# Side chains at the interface of a minibinder and an IrrE-like domain

Our target was an IrrE N-terminal-like domain-containing protein from Eubacteriales.

Target sequence: MKIEETVNILGTDYNISVNTKPLERDADGLCIPYSKQLLICPVAHIADEIETTEGKEKAFKETVRHEVIHAFFMESGLPELSNNESVVNWLAIQFPKMQKTFEELGVEE

Starting minibinder: GVEYNKIDINFDDDISEEDFKEVVDIIKEAKEDKNAKITSQPYKDDDKYGLFISIVKEIKDGDDTKIIPTDITVENLTKEQLEELLEALQ

Folding the sequences together gives this model.
């Protein structure tokens, strides 16, 4: 992922960046729908208990999915689902696995 | 097991040419090492920039193979300094 880029979420352009700002809120990432921003903490500052770079990179990717999912819910007019961290977190963890199952069944497209 | 090295190269308000050159030299040495794998992630930090560098070395000691990861975080970079480091990493 680039240090900063634009991603279109359901017709709305969001700015996504690798940024230390989430640390000010003791968070790995932030979704700020009002300003259309997704801020993702750099690998250097993610999950201190994870001792491998590979593990930190996996956690970084999961955090990216987590924040993107927040934005999808907000752009869908579903703020109650966006505010449900348990649902968002579950999707962030499980979506790649669900996608693999869809591919195995030939229904991902 | 596996040893883990963490090196923080933190610049205060001023970034000396000597500290910057040290980072460049570390990158160049790691790129010349056939047993080292390098990954990096640039990032924003307020109005400055940072760079995370991971160097994973495989070292053979007789019959044993040792994997030594070294994580380097460099902060207080200007955009131009970050771009120079990224060029050195290519």
């Amino acid at each position: 992922m680039k240090i900063e880029e634009t991603v279109n979420i359901l017709g709305t352009d969001y700015n996504i960046s690798v940024n230390t700002k989430p640390l000010e809120r003791d968070a790995d990432g932030l979704c700020i729908p009002y300003s259309k921003q997704l801020l993702i903490c750099p690998v250097a500052h993610i999950a201190d208990e994870i001792e491998t770079t590979e593990g930190k990179e996996k956690a970084f990717k999961e955090t990216v999915r987590h924040e993107v999912i927040h934005a999808f819910f907000m752009e869908s007019g579903l703020p109650e689902l966006s505010n449900n961290e348990s649902v968002v977190n579950w999707l962030a963890i499980q979506f790649p696995k669900m996608q693999k199952t869809f591919e195995e069944l030939g229904v991902e497209e | 097991g596996v040893e883990y090295n963490k090196i923080d190269i933190n610049f205060d308000d001023d970034i000396s040419e000597e500290d910057f050159k040290e980072v460049v030299d570390i990158i160049k040495e790691a790129k010349e090492d056939k047993n080292a794998k390098i990954t990096s992630q640039p990032y924003k930090d307020d109005d400055k920039y940072g760079l995370f560098i991971s160097i994973v070395k495989e070292i053979k000691d007789g019959d044993d193979t040792k994997i030594i990861p070294t994580d380097i975080t460099v902060e207080n970079l200007t955009k131009e300094q970050l771009e120079e480091l990224l060029e050195a990493l290519q």

Every structure and binding change here was predicted by a computational model; none was observed in an experiment.

## The loop at H45 and the binder's second and third strands

We began with E to N at position 75, in a binder loop where the glutamate hydrogen-bonded to the target's H45. For this binder, the swap was predicted to hinder binding. The model could not place the candidate reliably, but perhaps the shorter asparagine fell short of the histidine. We kept the starting design as the parent sequence, the one each candidate was built on and compared with.

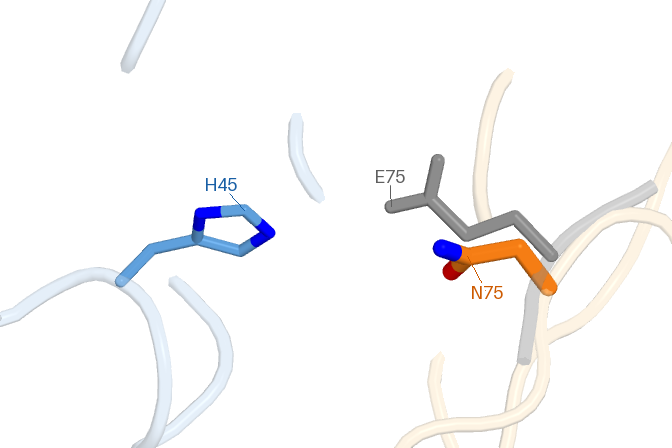
E to N at binder position 75 near the target's H45, with the old side chain gray, the new one orange and target residues blue. Each close-up shows one of several predicted models, with close polar atoms joined by dashes; only those that persist from model to model count as bonds in the text.

Next came Q to D at position 41, in the binder's second strand. The glutamine lay against the target's V18, V43 and F60 and hydrogen-bonded to the backbone of V43. The computed verdict was greatly reduced binding. No dependable complex emerged; a short, charged aspartate probably suited those hydrophobic neighbors poorly.

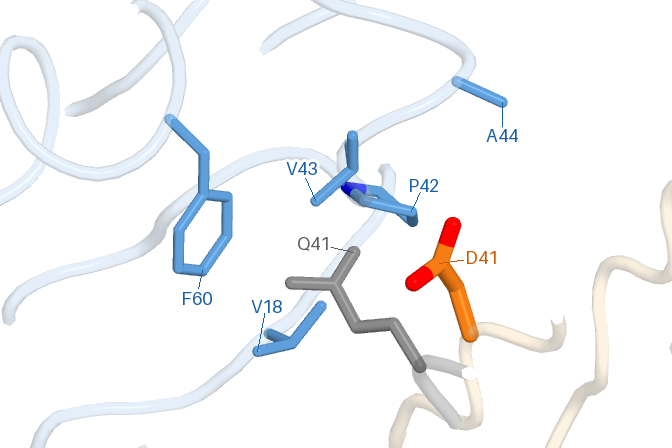
Q to D at position 41, with the target's V18, V43 and F60.

One step along, P to F at position 42 replaced a proline resting on the target's I3. This variant was predicted to bind far worse. Its placement was uncertain, so we could only suspect that the ring was too bulky, or that proline had helped shape the strand.

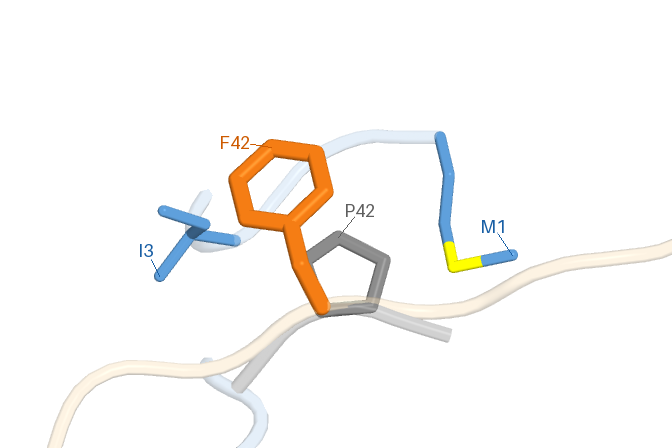
P to F at position 42, with the target's M1 and I3.

Then we had K to E at position 44. The lysine touched the target's I3 and N19, formed a salt bridge with E4, and paired its backbone with V18 and T20. With glutamate introduced, the model forecast essentially no change in binding. Like charges now met at E4, but the packing and backbone bonds survived, suggesting that they mattered more here than the salt bridge. The parent sequence stayed.

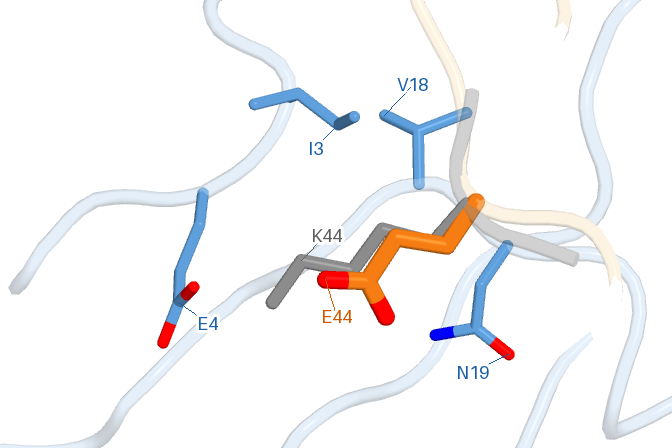
K to E at position 44, with the target's I3, E4, V18 and N19.

Back in the loop, E to R at position 75 replaced the partner of the target's H45. This swap was expected to hinder binding, and its geometry remained unresolved. Arginine has ample reach, so the two swaps here together suggested a preference for an acidic group beside the histidine.

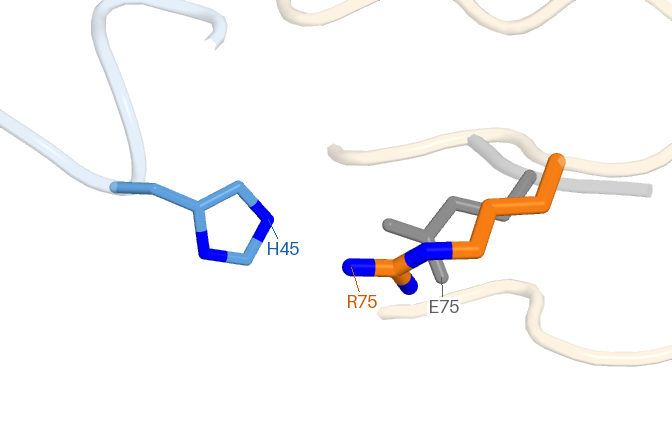
E to R at position 75, with the target's H45.

In the third strand, F to E at position 52 removed a ring that leaned on the target's V43 and A44. The modelled verdict was reduced binding. We had no trustworthy structure, but a charge would plausibly make a poor cover for that nonpolar patch.

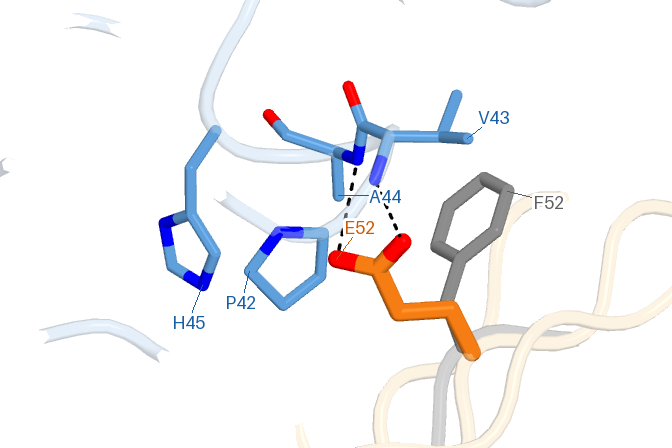
F to E at position 52, with the target's V43 and A44.

## The strand alongside V18 and T20

Now consider D to K at position 45, where the aspartate touched the target's T20 and hydrogen-bonded to it. This candidate was predicted to bind better, and it became the parent sequence. Lysine kept the packing but lost the hydrogen bond, while the binder's Q41 gained contact with the target's P42. A small shift in fit may have helped, though the contacts did not settle it.

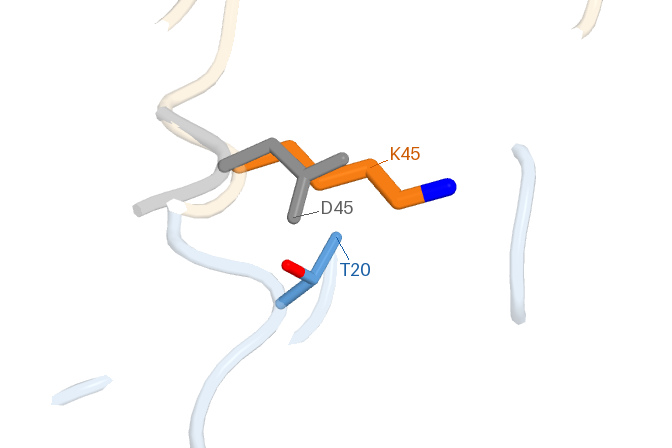
D to K at position 45, with the target's T20.

The next candidate combined Q to D at position 41, K to R at position 44 and D to A at position 71. Q41 and K44 held the contacts we have met, and D71, in the fourth strand, hydrogen-bonded to the target's T53. With all three introduced, the forecast was severe impairment. No reliable arrangement was found. Aspartate at 41 had been very damaging alone and might have sufficed.

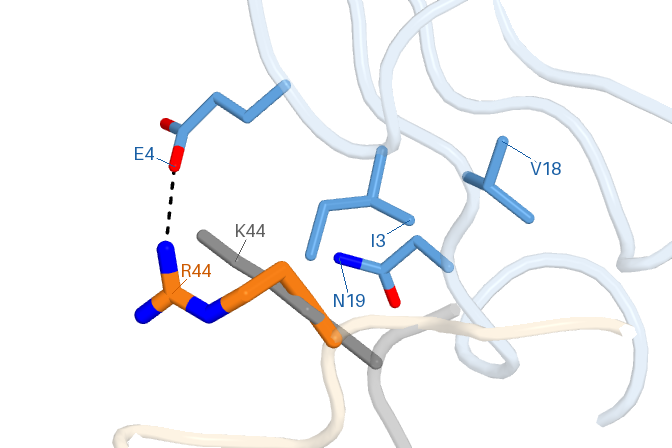
K to R at position 44, with the target's I3, E4, V18 and N19.

We then saw Y to R at position 43, K to Y at position 44 and S to N at position 54. The tyrosine spread across the target's V18, T20, P42, A44 and H45, the lysine lay along V18 to T20, and the serine grazed T53. Together, the swaps were predicted to hinder binding greatly. The model was unsure where this candidate sat. Losing the broad ring at 43 was a plausible cause, but it was not tested separately.

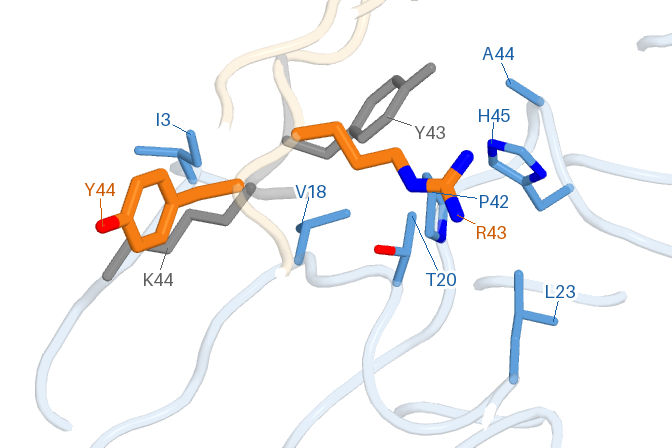
Y to R at position 43 and K to Y at position 44, laid onto the earlier design's pose, with the target's I3, V18, T20, P42, A44 and H45.

Another candidate brought S to N at position 40, Y to W at position 43 and K to D at position 45. The serine had no lasting target contact, the tyrosine covered that same patch, and the lysine rested on the target's T20. The computed verdict was improved binding, giving us a new parent sequence.

N40 stayed uninvolved. W43 kept the tyrosine's contacts and added the target's N19, while the restored D45 hydrogen-bonded to T20, including its backbone. Meanwhile, the binder's Q41 left V18, and K44 lost I3 and its salt bridge to E4. A broader ring and added hydrogen bonding may have outweighed those losses, though no single swap could take the credit.

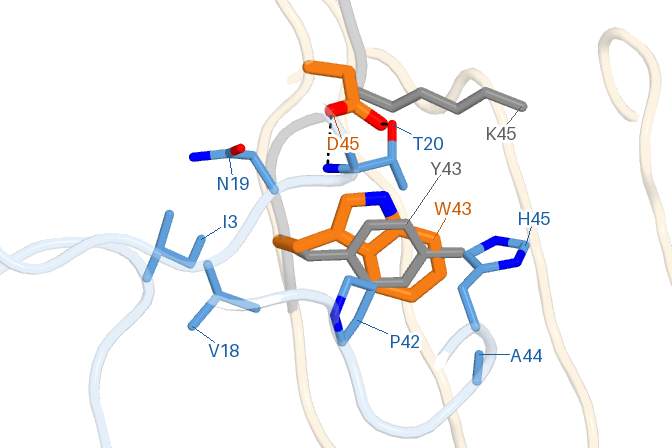
Y to W at position 43 and K to D at position 45, with the target's V18, N19, T20, P42, A44 and H45.

## Around E51 and T53, and along the paired strand

From there came K to F at position 6, K to R at position 44 and E to F at position 75. The lysines bonded to the target's backbone at E51 and V18, respectively, and the glutamate to H45. This variant was expected to bind worse. R44 preserved the backbone pairing, but the phenylalanines only packed against E51 and H45, and the binder's W43 lost A44 and H45. Trading hydrogen bonds for rings may have been costly.

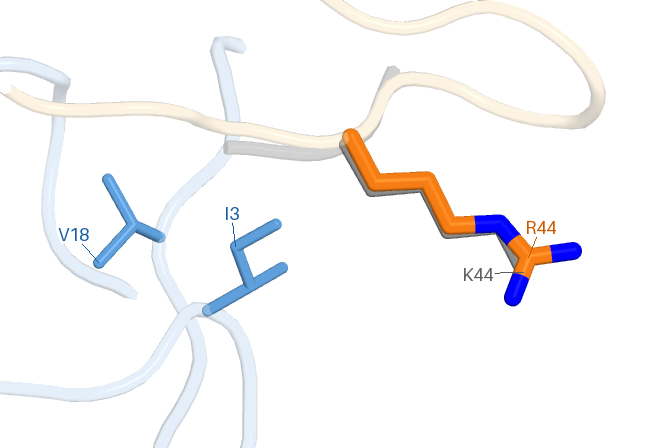
K to R at position 44, with the target's I3 and V18.

S to A at position 54 trimmed a third-strand serine that only brushed the target's T53. With this swap, the forecast for binding was little change, and we kept the parent sequence. Alanine skimmed T53 and E57 amid minor rearrangements nearby, so the hydroxyl apparently contributed little in this setting.

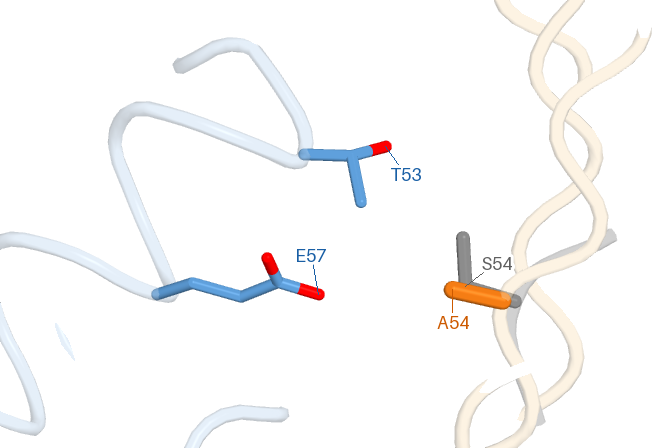
S to A at position 54, with the target's T53 and E57.

P to E at position 69 changed a fourth-strand residue with no persistent target contact. For this binder, the swap was predicted to help binding, and we carried it forward. Glutamate packed against the target's T53 and hydrogen-bonded to it, backbone included. The binder's S54 now bonded to T53 too, and Y4 reached E51, although D71 lost its packing on T53. A carboxylate can accept hydrogen bonds that proline's ring cannot, which probably helped secure this threonine.

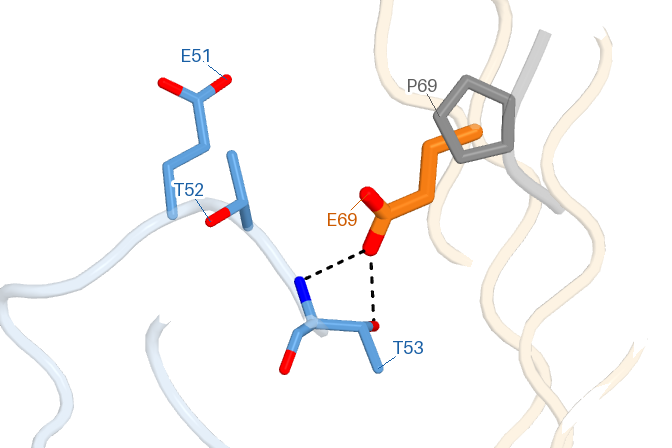
P to E at position 69, with the target's E51, T52 and T53.

K to E at position 44 then returned, on a parent sequence whose lysine held only a backbone pairing with the target's V18. This time the modelled verdict was reduced binding. The pairing persisted, glutamate sat near the target's E4, and the binder's Y4 lost E51. The same repulsion had been tolerated earlier, so charge alone did not explain it; perhaps less packing remained to compensate.

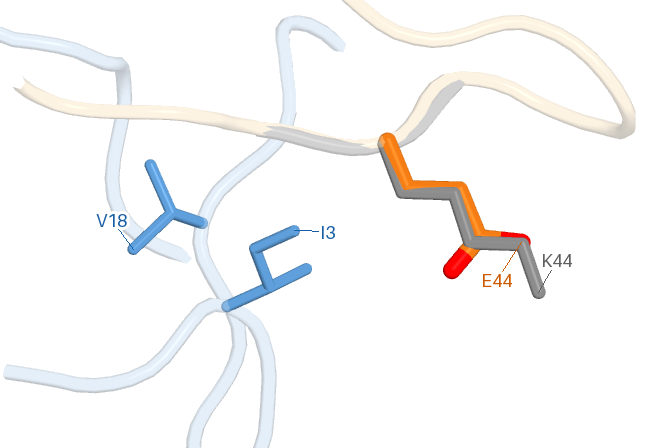
K to E at position 44, with the target's I3 and V18.

Next were K to E at position 6, K to G at position 44 and F to I at position 52. The lysines bonded to the target's backbone at E51 and V18, and the ring covered V43, A44 and T53. This candidate was predicted to bind far worse. G44 still paired with V18, but E6 lost its hydrogen bond, I52 reached only A44, and the binder's S54 let go of T53. Several supports seemed to weaken together.

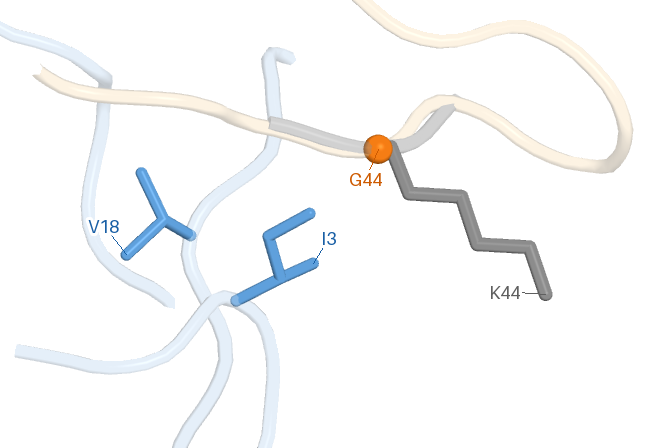
K to G at position 44, with the target's I3 and V18.

We moved on to Y to R at position 4, T to E at position 39 and F to L at position 52. The tyrosine lay on the target's E51 and T52, the threonine hydrogen-bonded to E57, and the phenylalanine spanned V43, A44 and T53. With these introduced, the computed verdict was impairment. R4 found no stable partner, E39 faced the like-charged E57, and L52 retained only V43. Lost aromatic coverage and repulsion could both have contributed.

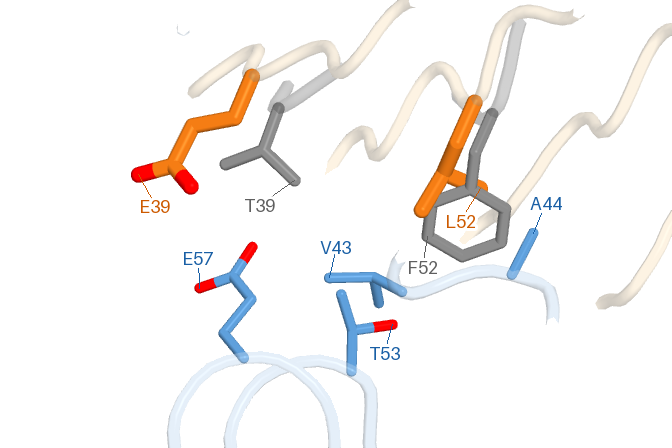
F to L at position 52 and T to E at position 39, with the target's V43, A44, T53 and E57.

## The outer positions and the patch at V43

E to K at position 58 reversed a third-strand charge that had no regular contact with the target. The swap was predicted to be binding-neutral and was not kept. Lysine stayed clear of the target too, which likely explained the indifference.

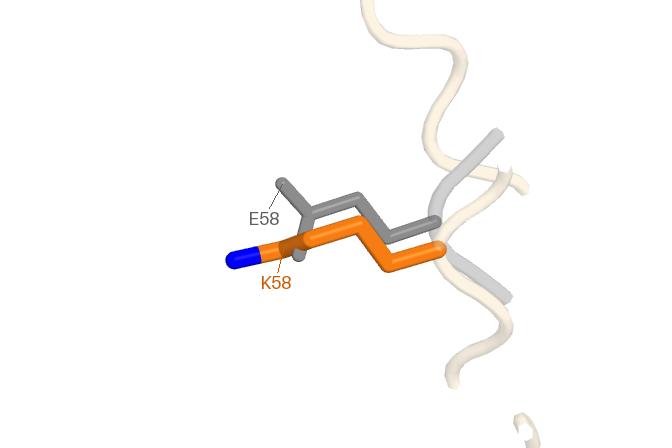
E to K at position 58, with no target residue close enough to draw.

Then came Q to S at position 41, K to D at position 44 and E to Y at position 69. The glutamine engaged the target's P42, V43 and F60, the lysine paired with V18, and the glutamate bonded to T53. The predicted verdict was sharply reduced binding. D44 kept the pairing, but S41 merely touched V43 and Y69 merely packed on T53. Losing hydrogen bonds at both sites probably hurt, though their shares could not be separated.

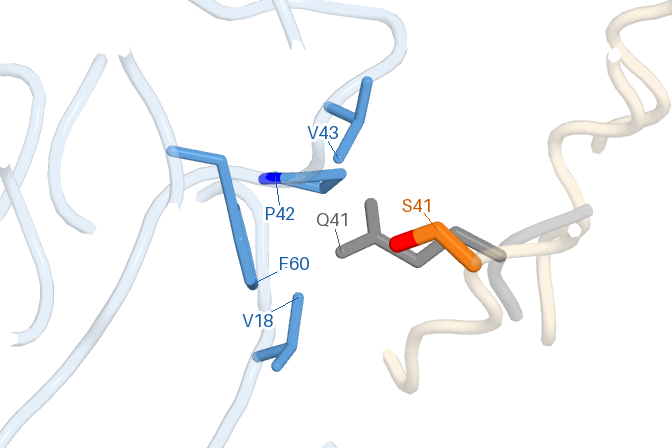
Q to S at position 41, with the target's V18, P42, V43 and F60.

T to S at position 78 altered a loop residue that did not consistently touch the target. This variant was expected to bind about equally, and the parent sequence stood. Serine found no partner either, so the missing methyl group presumably mattered little.

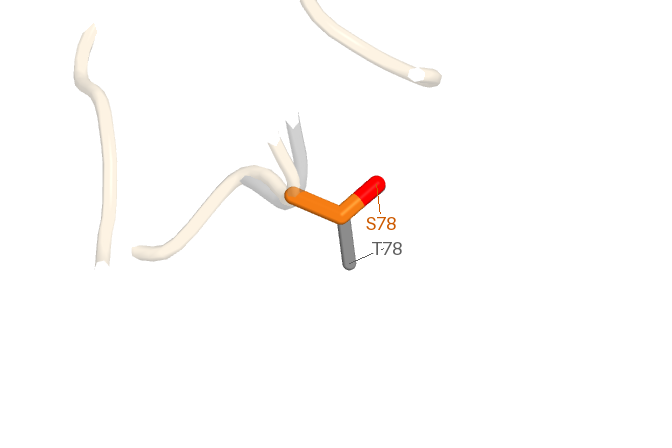
T to S at position 78, with no target residue close enough to draw.

## What the target wanted from a binder

The best design overall carried N40, W43 and E69, with position 45 back at its original aspartate. It was predicted to bind far better than the start, with a confidently modelled interface.

Final sequence: GVEYNKIDINFDDDISEEDFKEVVDIIKEAKEDKNAKITNQPWKDDDKYGLFISIVKEIKDGDDTKIIETDITVENLTKEQLEELLEALQ

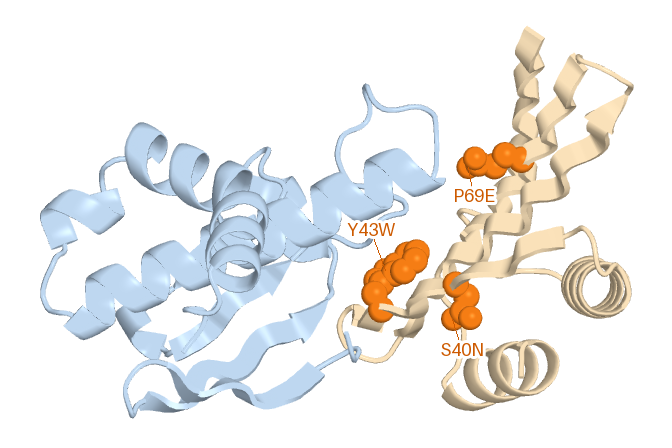
The final complex, with the target pale blue, the binder pale orange and side chains that differ from the start as orange spheres.

The predictions favored a second strand that paired with the target's V18 through the backbone at position 44, where lysine was the safest choice. Around it, they favored glutamine at 41, reaching the target's F60 and the backbone of V43, proline at 42 against I3, and a broad aromatic at 43. Phenylalanine at 52 covered the target's V43 and A44 more fully than isoleucine or leucine did. Position 45, beside T20, accommodated either charge, depending on context.

Toward the edges, the predictions favored hydrogen-bonding side chains: glutamate at 69, accompanied by S54 and D71, for the target's T53, and glutamate at 75 for H45. The binder's Y4 and K6 engaged the E51 loop, and T39 met E57, though these were only changed in combinations.

The predictions argued against acids at the hydrophobic contacts of 41 and 52, a bulky ring at 42, and giving up the glutamate at 75. Acids facing the target's E4 or E57 called for caution, while the swaps at 58 and 78, away from the interface, offered no predicted gain.